Mutations in a nanobody modelled against a Yersinia fimbrial protein

The starting design is a 123-residue nanobody (VHH) whose CDR loops and framework both rest against a fimbrial protein from Yersinia. All structures and binding outcomes here are computed, not measured.

Target sequence: MAKTCEVLTPKINVPMGAVLKNTFKGVGSTSGERNFDIEVLCRGGVQANIVWQGGSSNGVITADSTSTSAGMGIQIFERDAPLVFDAEQPLGSLSTLTKLPYKARFYQTENRIAAGSLMTTAAFTVNYK

Starting design: QVQLVESGGGLVQAGGSLRLSCAASGAISSLNAVTWFRQAPGKEREFVAAVWTDDDSTTYLPSVKGRFTISRDNAKNTVYLQMSSLKPEDTAVYYCGGSRRSGPYVFTPLEYWGQGTQVTVSS

Structure prediction before any mutation:
Amino acid sequence: MAKTCEVLTPKINVPMGAVLKNTFKGVGSTSGERNFDIEVLCRGGVQANIVWQGGSSNGVITADSTSTSAGMGIQIFERDAPLVFDAEQPLGSLSTLTKLPYKARFYQTENRIAAGSLMTTAAFTVNYK
Amino acid sequence: QVQLVESGGGLVQAGGSLRLSCAASGAISSLNAVTWFRQAPGKEREFVAAVWTDDDSTTYLPSVKGRFTISRDNAKNTVYLQMSSLKPEDTAVYYCGGSRRSGPYVFTPLEYWGQGTQVTVSS
């Protein structure tokens, strides 16, 4: 039996809903938290890591070119801490269906913000030893 | 490129049986696993069962283990989900998915999806 995994959620859409402009009080203000999961199905006891790409410091993903808002991004949390991009994060030994919980929220990146739509995109890769 | 098409859904009374089919346009043996999911309106998609193509081992959602059986027919290039002892809570659109086999050190992302087949279990 070969040790192997399958990422069951290769694309995840997280509808963030709407937030009022006046809920933001300056750079670092947050609002509109949502939960989401990455699901991985493994067999054979796999030591796995995850690497996220497409964001910057403090777990923040900036608006893409289709967005009409300004001064905001989406902050991703893994457990109780902002997501660290471009670095391997250990997942431990995976041997069955595993749900990896994350949170997303609006994050004010600039002193001035403009209302509009916001779309962000990030990528993740799960690998194993 | 592999395309997957689900079929076999329908309306059935509680306690009844259905067999779903997942027909592939390319060789199923080239996939890492073939996986069934289900999604009811307003609910998150839920893993149901998988068959691993290297040795035909299977993995099941605990709530369907013993009631559902996943199997593979290489000659017909098809994966089946035999569902028995169906309950109203099994009502959902059922999808099959698969991923290309990758090297032994890289996870294979689920790349191929069908359009789904509706299963409705009346009480």

Residues are numbered sequentially along each chain, without an antibody numbering scheme. In CDR1, N32 hydrogen-bonds to target T4 and the C5 backbone. In CDR2, W52 lies against target T4, L41 and R43, while D54 and D55 form salt bridges with R43 and S57 hydrogen-bonds to it. Framework residues F37 and F47 cover target L8, with F47 also reaching L41 and L97. CDR3 contacts target C5 to L8, P10 and V126 to Y128. Mutations are always in the binder, and each is made on the current lead, initially this design.

Design 1. G103F/F107L changes CDR3, where G103 has no persistent target contact and F107 lies against target C5, V126, N127 and Y128. The design is a better predicted binder and becomes the current lead. L107 contacts target C5, E6, V7, V126 and Y128 and forms a backbone hydrogen bond with V126, while F103 still has no lasting contact. Binder N32, T59 and Y105 gain contacts with target E6, L41 and Y128, respectively, although binder L110 loses its backbone bond to V7. A smaller residue at 107 may seat the loop more closely, but the mutations are not separated.

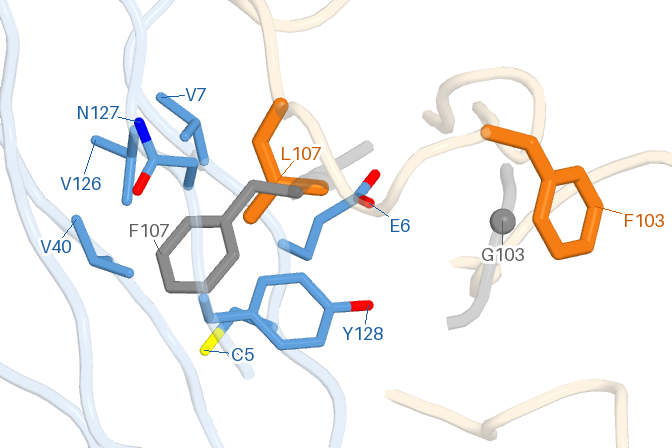
G103F/F107L near target C5 to V7 and V126 to Y128, with old side chains in gray, new ones in orange and target residues in blue. Here and below, any dashes link polar atoms that lie close in one sampled model; the text counts only contacts that most of the models share.

Design 2. N32L/V106I replaces CDR1 N32, which hydrogen-bonds to target E6 and the C5 backbone, and CDR3 V106, which touches target T125. The result is a far poorer predicted binder, with no reliable bound structure. Leucine cannot make asparagine's side-chain hydrogen bonds, and isoleucine may crowd T125, but this design alone implicates neither.

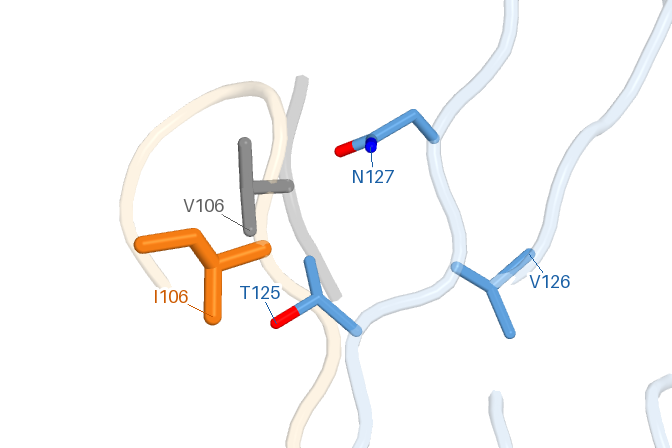
V106I beside target T125, V126 and N127.

Design 3. S57T/S99P alters CDR2 S57, hydrogen-bonded to target R43, and CDR3 S99, bonded to target E6 through both backbone and side chain. This is a much poorer predicted binder, and its position on the target is uncertain. Proline has no hydroxyl or backbone NH and may distort the base of CDR3, though the added methyl at 57 could also contribute.

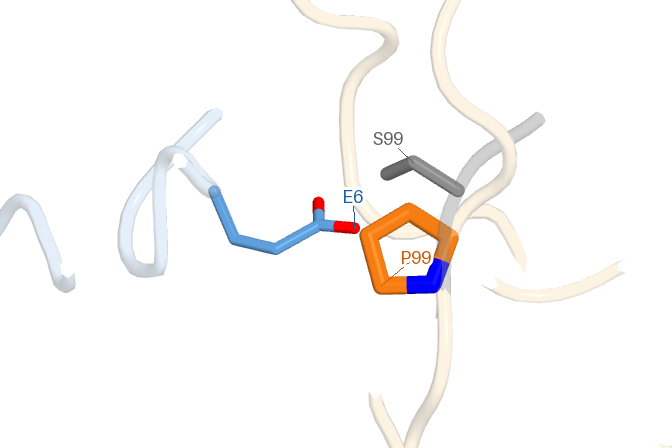
S99P beside target E6.

Design 4. N32L/L107V exchanges N32, still bonded to target C5 and E6, and L107, which contacts target C5 to V7, V126 and Y128. The pair gives a better predicted binder and is carried forward. L32 rests on target T4 and E6, and V107 retains C5, V7 and V126, including the backbone bond. Binder S99 loses its backbone bond to E6. Valine favors extended backbones and may suit pairing with the target strand, although neither mutation is isolated. N32L is evidently acceptable here, which shifts suspicion in design 2 toward V106I.

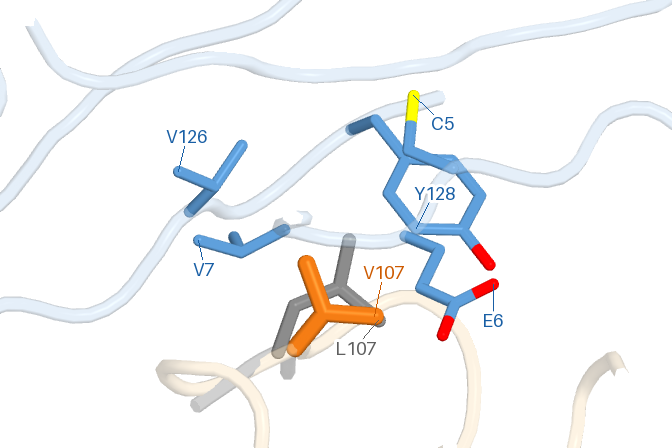
L107V among target C5, E6, V7, V126 and Y128.

Design 5. G98K/S99H changes adjacent CDR3 residues that only graze target E6. A far poorer predicted binder results, without a dependable binding orientation. Although lysine could in principle pair with the glutamate, the base of the loop may lack room for these larger side chains.

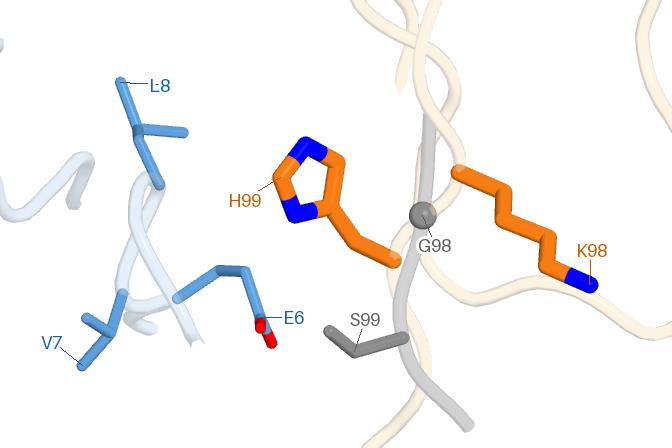
G98K/S99H near target E6, V7 and L8.

Design 6. D55E/S57A modifies the CDR2 residues that give target R43 a salt bridge and a hydrogen bond, respectively. Compared with the current lead, it is a much poorer predicted binder. E55 keeps the salt bridge, but A57 makes only marginal contact with R43. The missing hydroxyl, the longer acid or both may disturb the fit around the arginine.

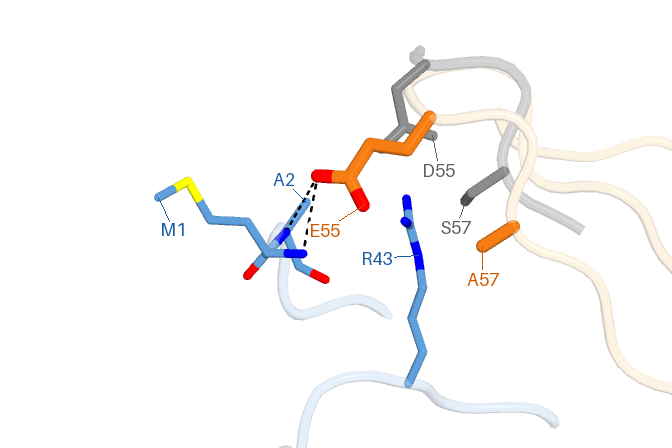
D55E/S57A with target M1, A2 and R43.

Design 7. W52S/Y105R replaces CDR2 W52, which spans target T4 to E6, L41 and R43, and CDR3 Y105, which lies against target Y128 and bonds to its backbone. The design is a far poorer predicted binder and cannot be placed with confidence. Serine covers little of the surface that tryptophan does, so lost packing is a likely cause, but Y105R may share responsibility.

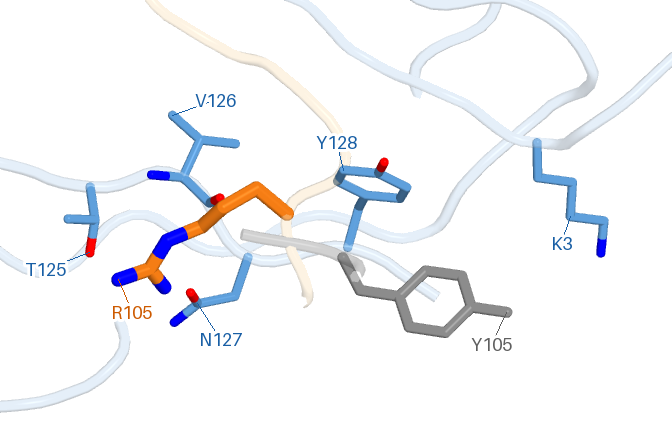
Y105R, laid onto the earlier design's pose, near target K3 and T125 to Y128.

Design 8. D54E/V107Q changes D54, salt-bridged to target R43, and V107, which contacts target C5, V7 and V126 and pairs with the V126 backbone. These mutations yield a much poorer predicted binder. E54 preserves the salt bridge, whereas Q107 touches only V7 and loses the backbone bond. A polar amide probably suits this hydrophobic site badly, though an effect of the longer acid is not excluded.

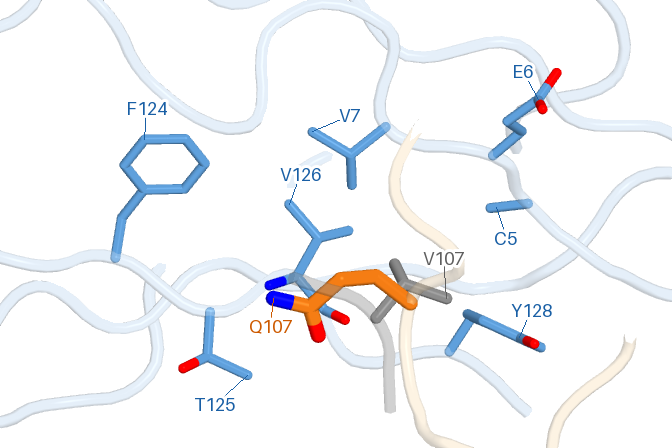
V107Q among target C5 to V7, F124 to V126 and Y128.

Design 9. V107F restores the starting residue at the position that sits against target C5, V7 and V126. The single mutation makes a far poorer predicted binder. F107 keeps the V126 backbone bond and spreads over target T4, C5 and V126 to Y128, but leaves V7. Binder L32 loses target T4, binder Y105 loses its backbone bond to Y128, and binder L110 shifts its backbone bond from T9 to V7 while gaining contact with E6. The bulky ring appears to displace its neighbors, supporting a preference for a compact residue at 107.

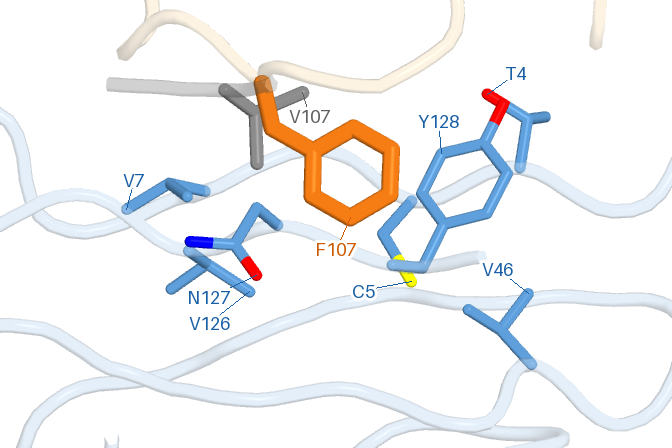
V107F among target T4, C5, V7, V46 and V126 to Y128.

Design 10. D54T/Y105T substitutes the aspartate paired with target R43 and the tyrosine that packs and bonds with target Y128. It is a much poorer predicted binder, for which no trustworthy complex emerges. Threonine supplies neither a negative charge nor an aromatic surface, and either loss could be responsible.

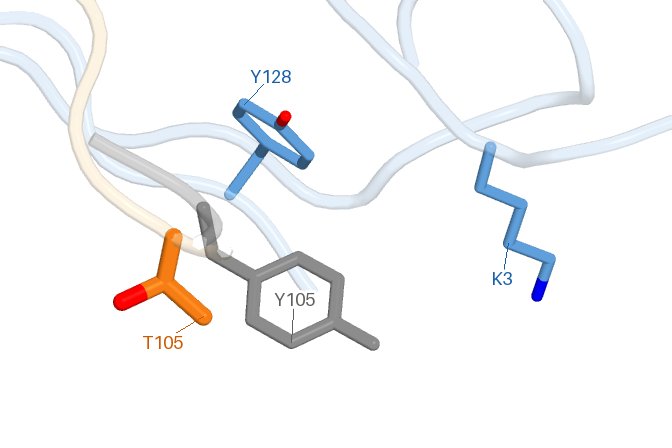
Y105T near target K3 and Y128.

Design 11. L32F/D54N changes L32, resting on target T4 and E6, and D54, salt-bridged to target R43. The outcome is a far poorer predicted binder with an unresolved binding mode. Asparagine retains the shape of aspartate without its charge, while phenylalanine may crowd the target strand; their effects cannot be distinguished.

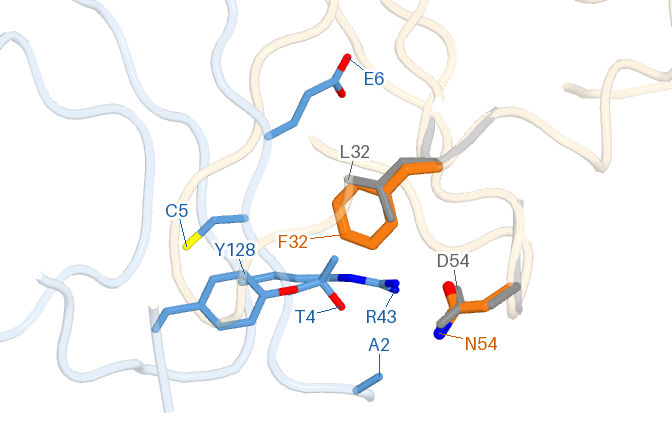
L32F/D54N, laid onto the earlier design's pose, near target T4 to E6, R43 and Y128.

Design 12. L32M alone changes the CDR1 side chain that lies on target T4 and E6. This variant is a much poorer predicted binder. M32 keeps both contacts, binder V107 gains target E6 and Y128, and binder E44 no longer sits near the like-charged target D37. Binder L110 loses its backbone bond to T9. These changes do not readily explain so large a decline, although flexible methionine may fit less snugly than leucine.

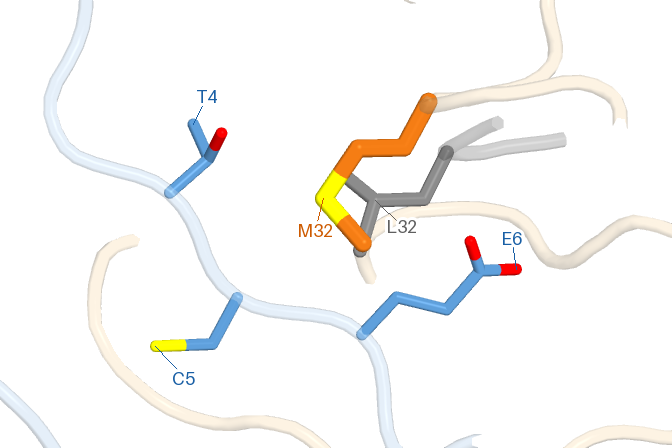
L32M beside target T4, C5 and E6.

Design 13. A33H/D55Q replaces CDR1 A33, in slight contact with target E6, and CDR2 D55, salt-bridged to target R43. Together they produce a far poorer predicted binder that lacks a well-defined position. Histidine may be too large at 33, and neutral glutamine cannot maintain the salt bridge.

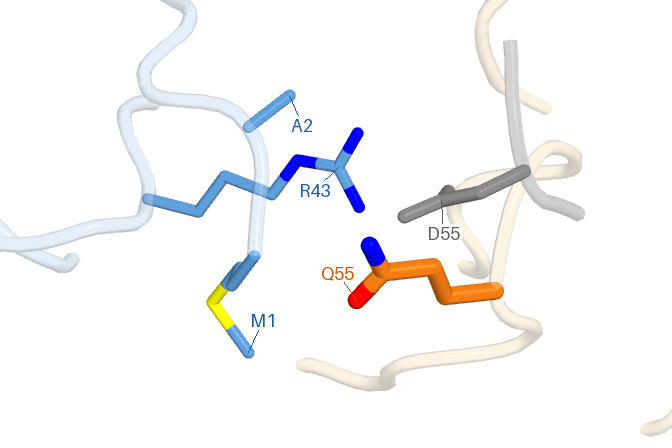
D55Q with target M1, A2 and R43.

Design 14. Y105L/L110F alters Y105, the partner of target Y128, and CDR3 L110, which contacts target L8 and bonds to the T9 backbone. The design is a much poorer predicted binder, and no credible pose is obtained. Phenylalanine may overfill the space beside L8, or leucine may be an inadequate substitute for the ring at 105.

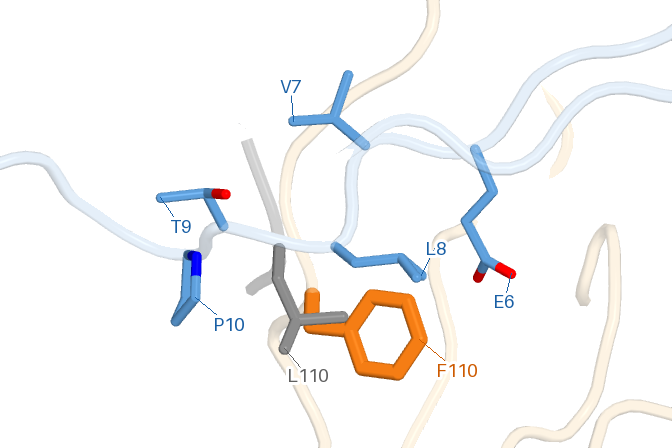
L110F beside target E6 to P10.

Design 15. D55Q by itself changes one of the aspartates salt-bridged to target R43. It is a far poorer predicted binder, again without a reliable placement. This mutation is therefore sufficient to account for design 13, leaving the effect of A33H unknown. Loss of charge is the likely cause, though the extra length, shared with E55 in design 6, may also matter.

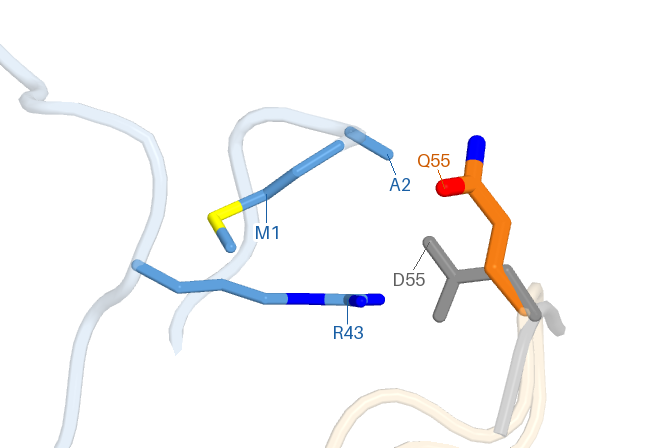
D55Q, laid onto the earlier design's pose, with target M1, A2 and R43.

Design 16. L110V changes the CDR3 residue that lies against target L8 and pairs with the T9 backbone. A better predicted binder results, and it becomes the current lead. V110 contacts target E6 and L8 and bonds to the V7 backbone instead. Binder S99 gains a hydrogen bond to target E6, and binder V107 gains contacts with E6 and Y128. Binder L32 and W52 lose contact with E6, and binder R45 loses its bond to the L8 backbone. The shorter, beta-branched side chain may let CDR3 settle along the target strand, although some of these gains also occur in poorer designs.

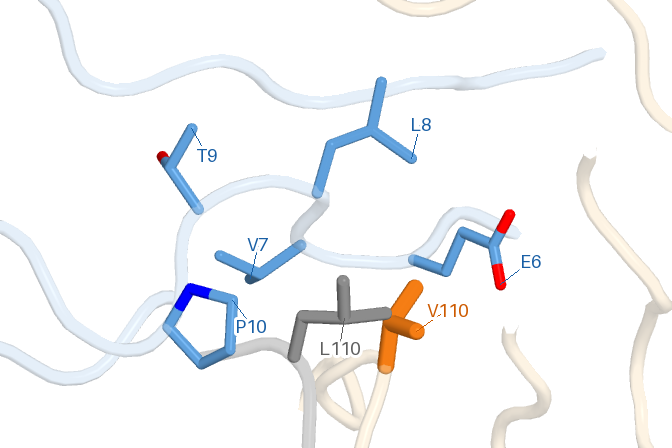
L110V beside target E6 to P10.

Design 16 is the best overall, carrying N32L/G103F/F107V/L110V relative to the start. It is a far better predicted binder than the starting design, though the modelled interface is only moderately confident.

Final design: QVQLVESGGGLVQAGGSLRLSCAASGAISSLLAVTWFRQAPGKEREFVAAVWTDDDSTTYLPSVKGRFTISRDNAKNTVYLQMSSLKPEDTAVYYCGGSRRSFPYVVTPVEYWGQGTQVTVSS

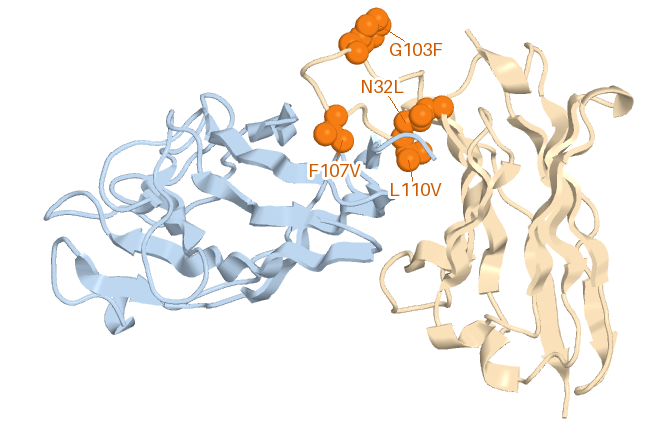
The whole final complex, with the target in pale blue, the binder in pale orange and side chains that differ from the start as orange spheres.

Against this target, the predictions favor a CDR3 that pairs through its backbone with target V7, V126 and Y128, using binder T108 and V110, V107, and Y105, respectively. Compact, branched hydrophobic side chains suit this arrangement: valine is preferred to phenylalanine at 107 and to leucine at 110. At binder position 32, leucine against target T4 is preferred to methionine. Binder F103 is carried along without evidence of a contribution of its own.

The predictions also favor surrounding target R43 with the short acids D54 and D55 and the hydroxyl of S57. Binder W52, F37 and F47 provide aromatic cover for target T4, L8, L41 and L97, while small polar T35 and S99 hydrogen-bond to target E6. Of these, only D55 is tested alone, and T35, F37 and F47 are never varied. The clearest changes to avoid are glutamine at 55, phenylalanine at 107 and methionine at 32. Paired mutations also argue, less firmly, against altering D54 or S57, removing the rings at 52 and 105, placing a polar residue at 107, using proline at 99, or adding bulk at 98, 99, 106 and 110.